# Mutating a minibinder against 6-phosphofructokinase

Target, 6-phosphofructokinase: MTISVRRLSDVLATTASGRLYRIEVFSHADRRAGPPITIRYILRTTEGERVIALDERRYRLKSGEVLTALPPAAAPRHDA

Starting minibinder: GPPPYLPVPPAMFIAGKDKIYEAFRNTFRTKDGKPPRLDVEYDKDDNIITITLYDKVEPFDIELL

Backbone model:
């Protein structure tokens, strides 16, 4: 079975307490010999916890804790 | 941004099932140039979007997934 997994993007988000999470968007495609072809799009943290997008800025962990994305006004972020 | 035929993740998870369905039908083509048969399912409990393409689509388009 050949599953193609790609990381499409990520979002940095913080809890109310200031803890930082990286939320990653993945696609999992089952590209067997032909149709049907199934692609799954999944949001999860780098630690593997799935998250629910509430809106463009907020995400919820399974614990119920809410994450808020960092402001988008700053385009590229520092590497250091 | 990417071509307009797909919502940009994570916006996919906010756009809703119908908009995702239309975006995929506008993006992928069979060799006859027609939109493929497909289903979109959204599992809100696990926050997973599943796309099933029932027709063979152009190979180059599939690399955009």
């Amino acid at each position: 079975m050949t599953i193609s997994v790609r990381r499409l993007s990520d979002v940095l988000a913080t809890t109310a307490s200031g803890r930082l999470y990286r939320i990653e968007v993945f696609s999992h495609a089952d590209r067997r010999a032909g149709p049907p072809i199934t692609i799954r799009y999944i949001l999860r943290t780098t630690e593997g916890e799935r998250v629910i997008a509430l809106d463009e800025r907020r995400y919820r962990l399974k614990s119920g804790e809410v994450l808020t994305a960092l402001p988008p006004a700053a385009a590229p972020r520092h590497d250091a | 941004g990417p071509p307009p035929y797909l919502p940009v993740p994570p916006a996919m998870f906010i756009a809703g099932k119908d908009k995702i369905y239309e975006a995929f039908r506008n993006t992928f083509r069979t060799k006859d140039g027609k939109p493929p048969r497909l289903d979109v399912e959204y599992d809100k409990d696990d926050n997973i979007i599943t796309i099933t393409l029932y027709d063979k689509v152009e190979p180059f388009d599939i690399e955009l997934l």

All structures here are predicted, and every change in binding is a computational model's judgment of those structures, not a measurement.

## Candidate 1: I14→V/N47→G

Binder I14, in the first helix, rests against target A53, D55 and E56. Binder N47, in the second strand, touches target V51 and I52 and hydrogen-bonds to the V51 backbone.

By the model, the double mutant is more likely to bind than the start, and both mutations are kept. V14 still touches target A53 and D55, while G47 forms a backbone hydrogen bond with target L43. Removing the side chain may let the backbones approach, though neither mutation is tested alone.

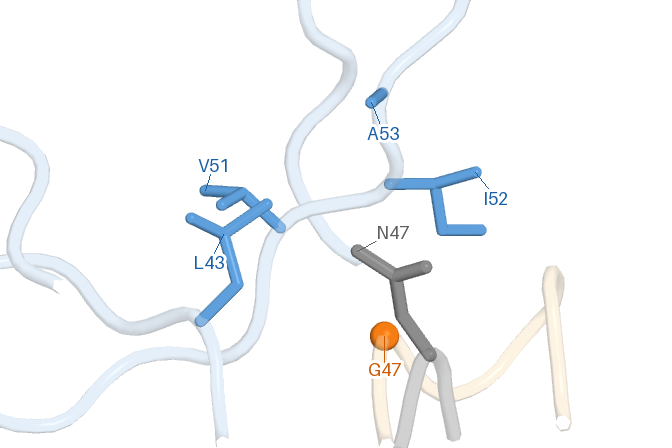
N47→G, with the old side chain in gray, the new residue in orange, and target L43, V51, I52 and A53 in blue. The close-ups each come from a single predicted structure, whose polar contacts are dashed; the text goes by what most predictions agree on, which may be fewer bonds.

## Candidate 2: P2→N/P10→L/I49→F

Binder P2 has no lasting target contact. P10, in the first helix, nestles among target D10, V11, V25, L43 and Y59, and binder I49 meets target Y41 through both backbone and side chain.

The model rates this candidate less likely to bind than the best design so far. L10 loses target D10 and L43, and F49 keeps only the backbone bond. Both larger side chains may fit poorly, but their effects cannot be separated.

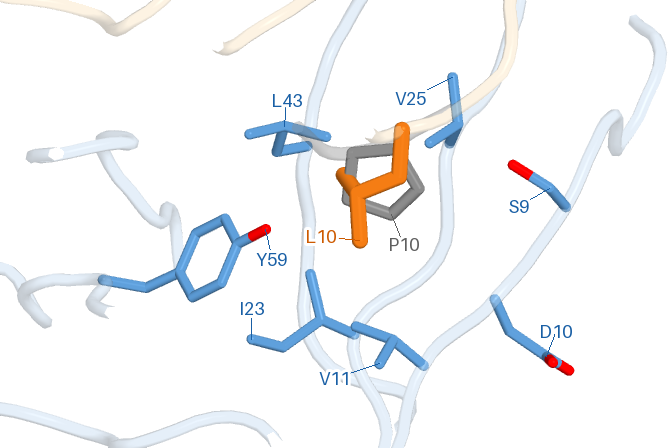
P10→L among target D10, V11, V25, L43 and Y59.

## Candidate 3: L64→K

Binder L64, in the third helix, only grazes target R6.

With lysine here, the design is predicted to be more likely to bind, and the mutation carries forward. K64 has no stable partner on the target, but binder Y5 gains contact with target R6 and L8, and binder A11 with target E56, while some other contacts lapse. The benefit may be indirect, since lysine generally suits a water-facing position better than leucine.

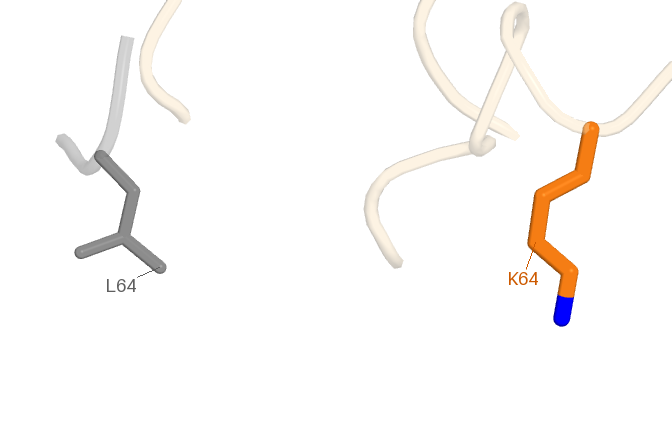
L64→K, with the old binder laid onto the new pose and no target residue close enough to draw.

## Candidate 4: K31→S

Binder K31 lies in a loop and does not consistently reach the target.

Serine makes binding less likely in the model, so K31 stays. S31 is also out of contact. Elsewhere, binder A11 loses its backbone hydrogen bond to target Y59 amid mixed gains and losses, which do not clearly explain the result.

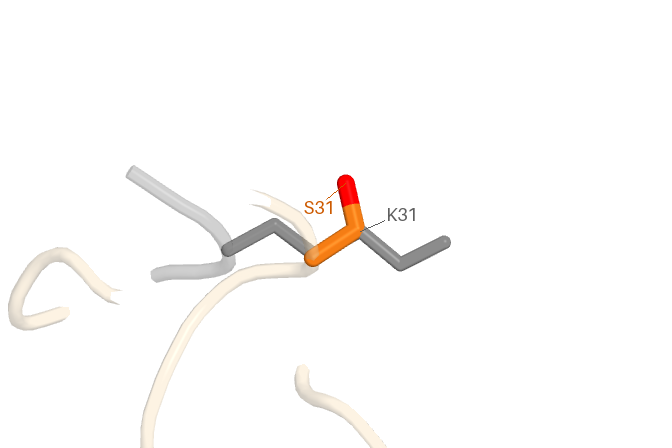
K31→S, with no target residue near enough to show.

## Candidate 5: P10→Y/K44→F/D46→E

Binder P10 occupies the patch around target V11, V25 and Y59. In a binder loop, K44 touches target I52 and hydrogen-bonds to the target A53 backbone, while D46 forms salt bridges with target R44 and R50.

This combination comes out less likely to bind, by the model, and is dropped. Y10 hydrogen-bonds to the backbone of target S9, V11 and I23 but leaves Y59. F44 loses the bond to target A53, and E46 the salt bridge to target R44. The new hydrogen bonds apparently fail to offset the losses.

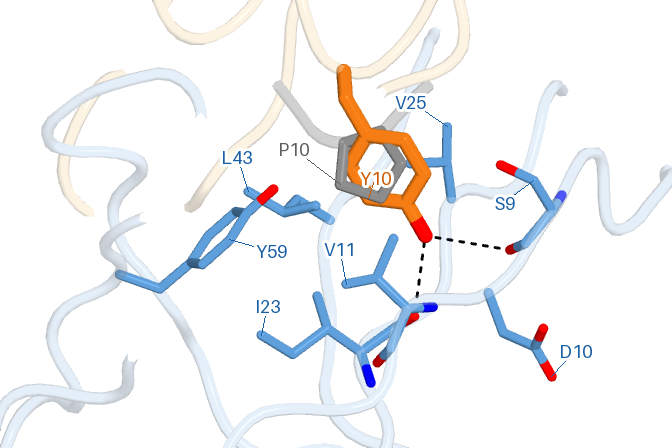
P10→Y beside target S9, V11, I23, V25 and Y59.

## Candidate 6: F13→V/D46→Y/T50→E

Binder F13, in the first helix, lies against target V25, Y41, I42 and L43. Binder D46 pairs with target R44 and R50, and binder T50 touches target R40.

The model finds this candidate far less likely to bind. The pose shifts, V13 falls out of contact and Y46 forms no salt bridges, although E50 gains one with target R40. Losing the phenyl ring from a hydrophobic surface is a plausible cause, but the other mutations may contribute.

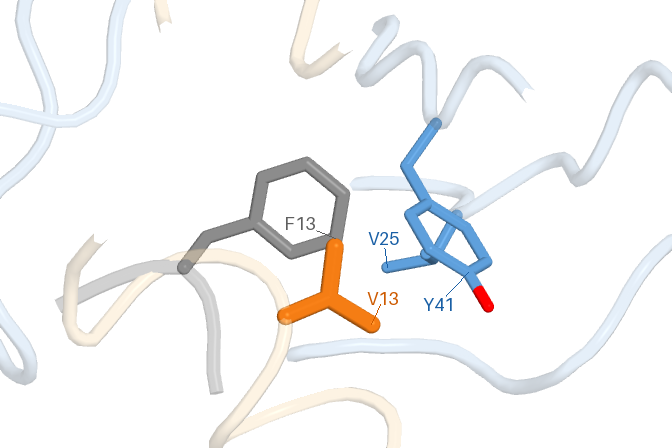
F13→V near target V25 and Y41, with the old binder laid onto the new pose.

## Candidate 7: P9→K/A11→P

Binder P9, just before the first helix, lightly brushes target S9 and V25. Within that helix, A11 touches target E56 and makes a backbone hydrogen bond to target Y59.

Binding becomes far less likely, according to the model. The binder moves, leaving K9 without a regular partner and P11 only skimming target P72. Proline lacks an amide hydrogen and restricts the backbone, so removing one and adding another may distort the approach to binder P10.

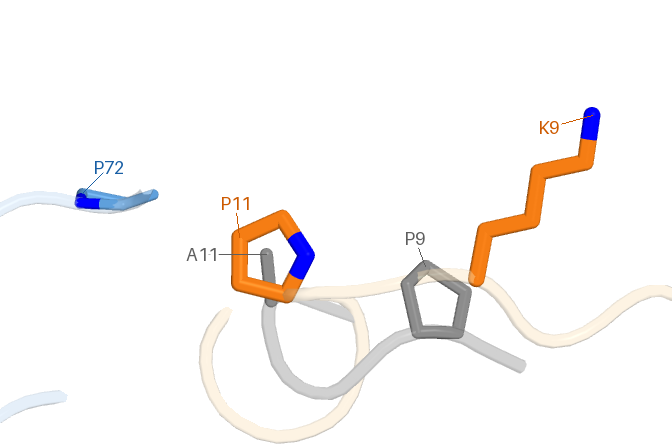
P9→K and A11→P with target P72, the old binder overlaid on the new pose.

## Candidate 8: L6→P

Binder L6, in the N-terminal loop, makes only glancing contact with target L8 and Y41.

The proline variant is computed to be less likely to bind. P6 still grazes target Y41, but binder Y5 loses target R6 and L8, and binder V8 loses its backbone bond to target S9. A stiffer loop may hold these neighbors out of position.

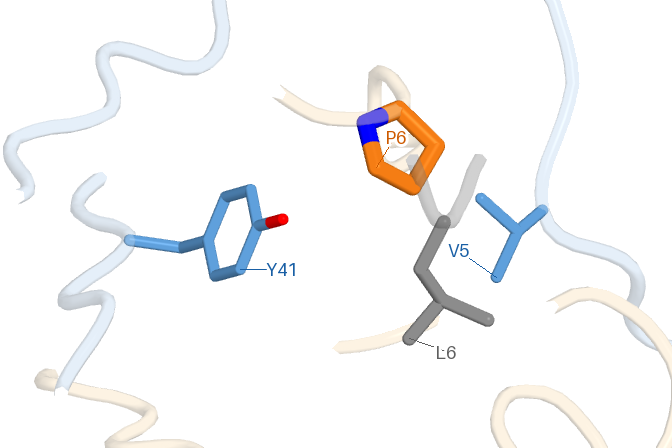
L6→P with target V5 and Y41.

## Candidate 9: K44→L

Binder K44 lies along target I52 and hydrogen-bonds to the backbone of target A53.

Leucine leaves the design less likely to bind, by the model. L44 only brushes target V51 and I52, and its side chain cannot donate a hydrogen bond. Phenylalanine loses the same bond in candidate 5, suggesting that lysine's polar tip matters here.

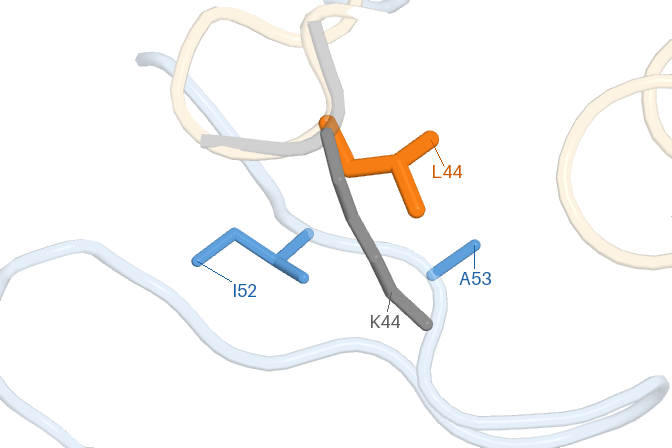
K44→L next to target I52 and A53.

## Candidate 10: D45→N

Binder D45, in the same loop, sits at the fringe of target R50 and I52.

The model judges the asparagine version less likely to bind. N45 stays marginally in touch with target I52, but binder K44 loses that contact, and binder D46 and G47 lose their backbone bonds to target R44 and L43, respectively. Aspartate may help position the whole loop near the target's arginines.

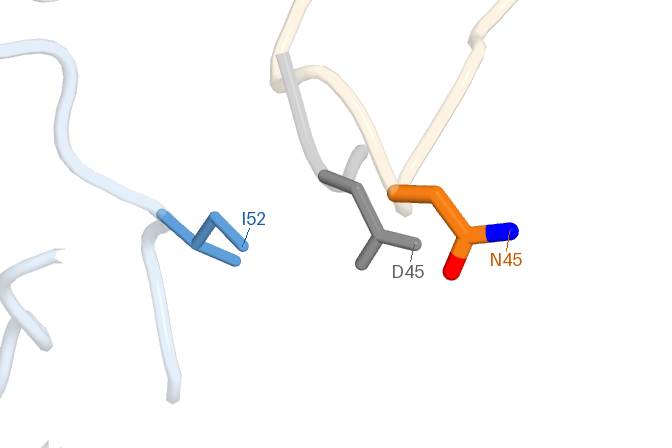
D45→N beside target I52.

## Candidate 11: V14→I/G47→N/E58→N

Two of these mutations reverse candidate 1. Binder V14 currently touches target L54 and D55, binder G47 bonds to the target L43 backbone, and binder E58 has no persistent contact.

Against the best design so far, this one is modelled as less likely to bind. I14 reaches target A53, D55 and E56, while N47 touches target I52 but gives up the backbone bond. This agrees with candidate 1, again without isolating either position.

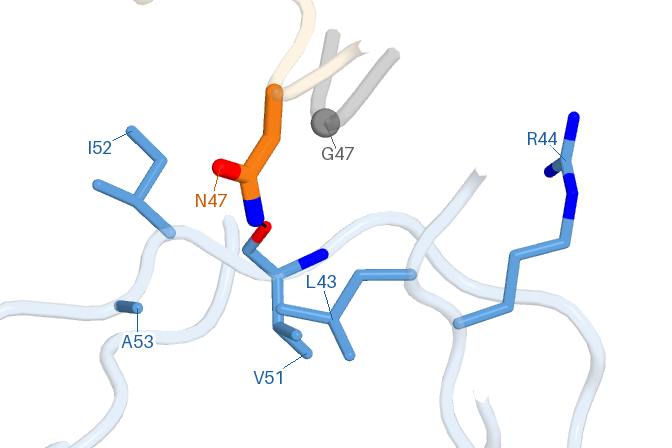
G47→N with target L43, R44, V51, I52 and A53.

## Candidate 12: A23→R/I49→L/E58→R

Neither binder A23, in the second helix, nor E58, in a loop, holds a target contact. Binder I49 pairs with the backbone of target Y41 and leans against that residue.

Together the mutations make the design more likely to bind, by the model, and all three are kept. L49 preserves both interactions, and neither arginine engages the target. Binder Y42 gains a hydrogen bond to the target A53 backbone, while binder A11 loses its bond to target Y59. Subtler packing or altered charge could be responsible; the contacts do not settle which.

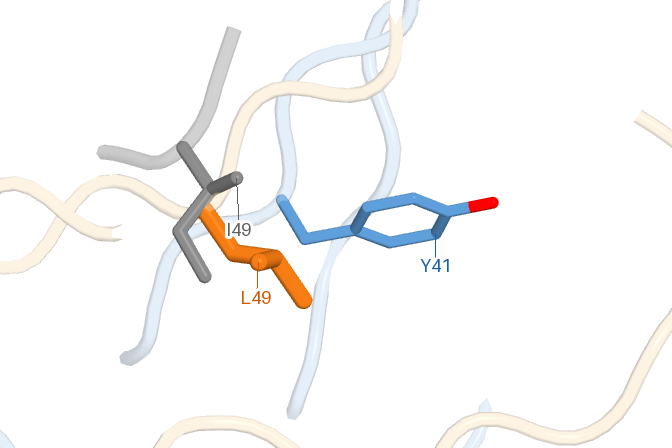
I49→L against target Y41.

## Candidate 13: I51→Y/D55→F

Binder I51, in the second strand, pairs with the target I39 backbone and sits against target I39 and Y41. Binder D55, in the following loop, just reaches target P35.

The prediction is a design far less likely to bind. Y51 keeps the backbone bond but loses side-chain contact with target I39, and F55 only skims target P35 and I37. Binder V8 also disengages from target L8, S9 and V25. Tyrosine may be too bulky, though removing the aspartate could also account for the drop.

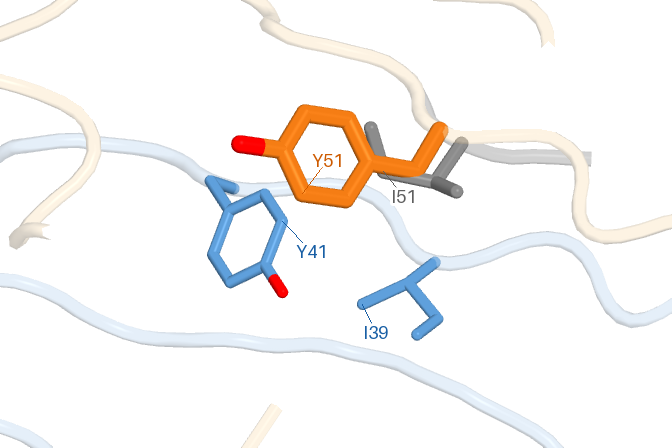
I51→Y with target I39 and Y41.

## Candidate 14: F13→V

Binder F13, which spans target V25, Y41, I42 and L43, now changes alone.

By the model, this candidate is far less likely to bind. V13 makes only faint contact with target L43 and A53. Valine is hydrophobic but probably too short to cover this surface, which supports a role for the same mutation in candidate 6.

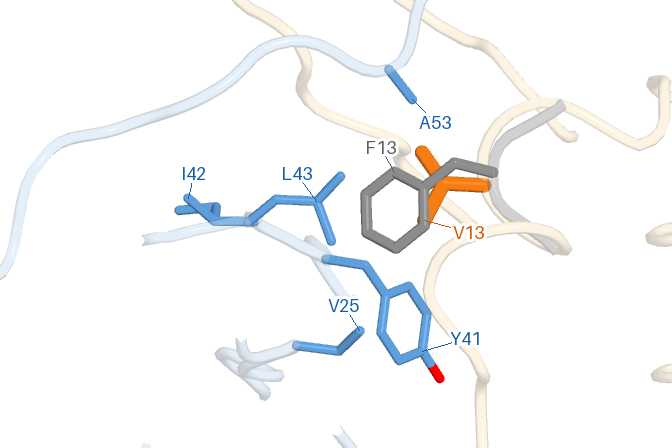
F13→V among target V25, Y41, I42, L43 and A53.

## Candidate 15: L53→Y

Binder L53, at the end of the second strand, bonds to the target I37 backbone and rests on target I39.

Tyrosine makes predicted binding less likely. Y53 retains both interactions, but binder I51 loses its packing against target I39, and binder L65 loses target R31. The larger ring may crowd its neighbors.

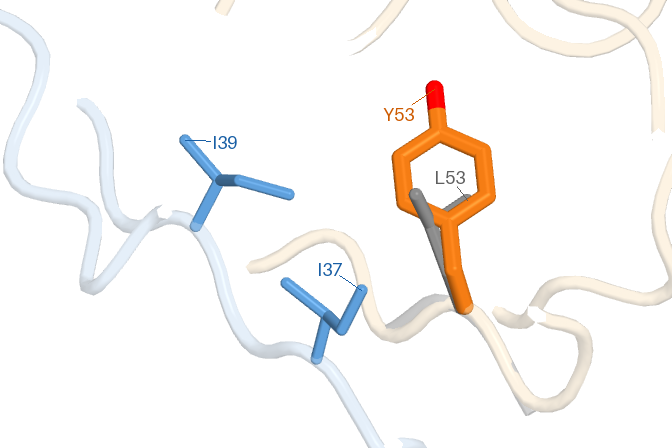
L53→Y beside target I37 and I39.

## Candidate 16: F13→W/G47→E

Binder F13 covers target V25, Y41, I42 and L43. In the best design so far, binder G47 now only grazes target Y41, I42, R50 and I52.

The model considers the pair far less likely to bind. W13 loses target V25, while E47 touches target L43 and I52 and hydrogen-bonds to the A53 backbone. Binder V8 comes away from target L8, S9 and V25. Extra bulk at either position may keep the N-terminal loop from seating.

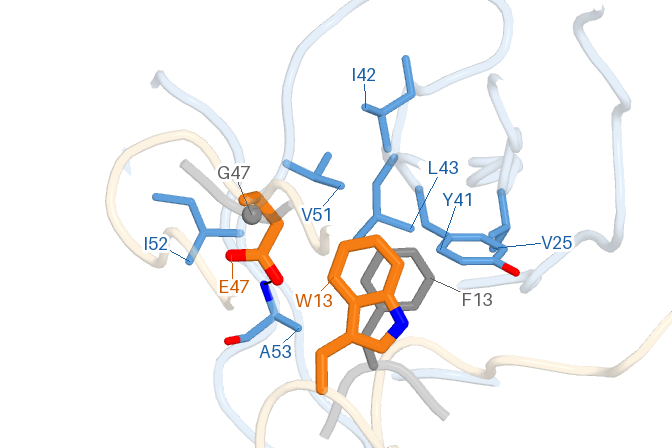
F13→W and G47→E with target V25, Y41, L43, I52 and A53.

## Candidate 17: D55→A

Binder D55 has only a marginal contact, with target P35.

The alanine mutant is far less likely to bind in the model. A55 brushes target P35 and I37, while packing is lost between binder V8 and target L8 and V25, and between binder I51 and target I39. Local contacts do not explain so large a drop. Aspartate may support the binder's loop shape, which would also fit candidate 13.

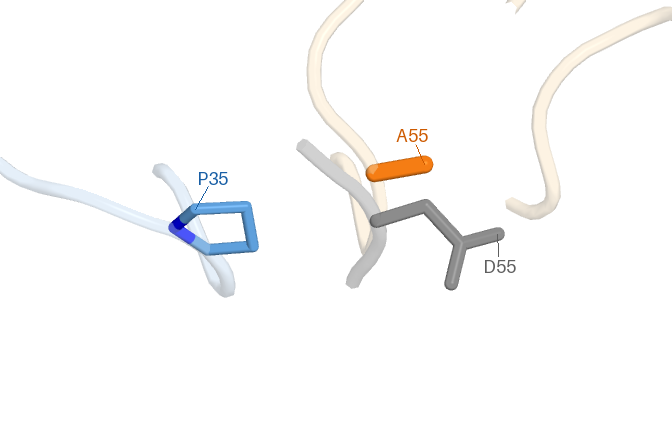
D55→A near target P35.

## Candidate 18: E63→Q

Binder E63, in the third helix, makes a backbone hydrogen bond to target R6 and a salt bridge with target R31.

The model finds this candidate about as likely to bind as the best design so far, and E63 stays. Q63 holds neither interaction, suggesting that they add little, perhaps because water competes for them.

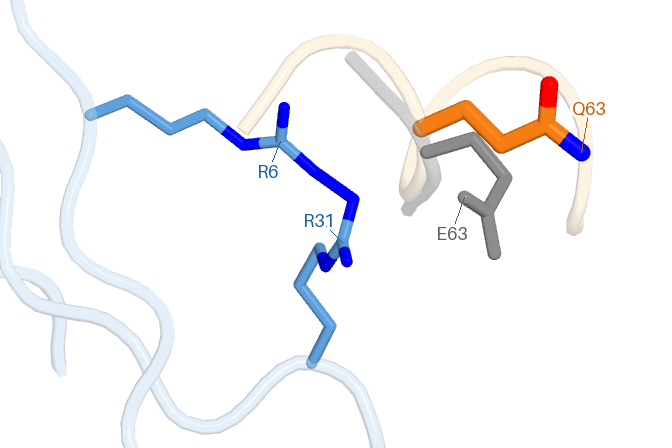
E63→Q with target R6 and R31.

## The resulting design

Candidate 12 is the best overall and, by the model, far more likely to bind than the start. It carries I14→V/A23→R/N47→G/I49→L/E58→R/L64→K.

Final sequence: GPPPYLPVPPAMFVAGKDKIYERFRNTFRTKDGKPPRLDVEYDKDDGILTITLYDKVRPFDIEKL

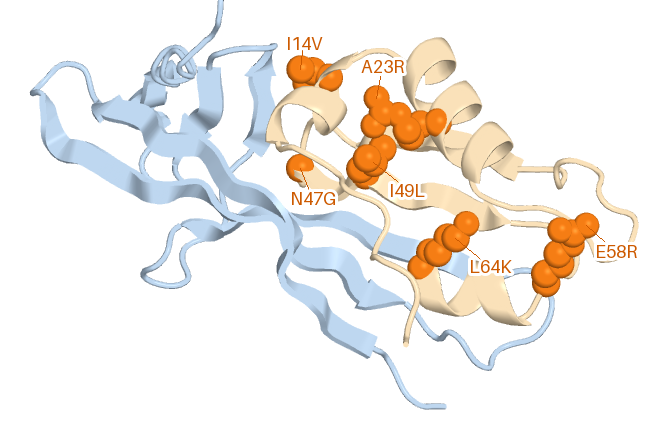
The final complex, with the target in pale blue, the binder in pale orange and side chains that differ from the start as orange spheres.

## What this target wants from a binder

The predictions favor a binder strand whose backbone pairs with target Y41, I39 and I37, using aliphatic side chains at binder positions 49, 51 and 53. Every candidate with an aromatic residue at one of these fares worse, though only position 53 is tested alone.

They also favor close coverage of the hydrophobic surface around target V25, Y41 and L43. Binder F13 has the clearest support, with compact P10 beside it and Y5 and V8 extending the interface to target L8. Valine at binder position 14 and glycine at 47 are favored as a pair.

In the binder's loops, the model prefers lysine at 44 and aspartate at 45 and 55, and probably at 46, near target R50. Lysine is also preferred at binder positions 31 and 64, away from direct contact.

The predictions argue against shrinking binder F13, adding bulk at positions 10, 13 or 47, and introducing prolines at 6 or 11, although several of these changes are seen only in combination. They also caution against judging a residue by its contacts alone: binder D55 hardly meets the target yet is costly to replace, whereas the salt bridge from binder E63 appears dispensable.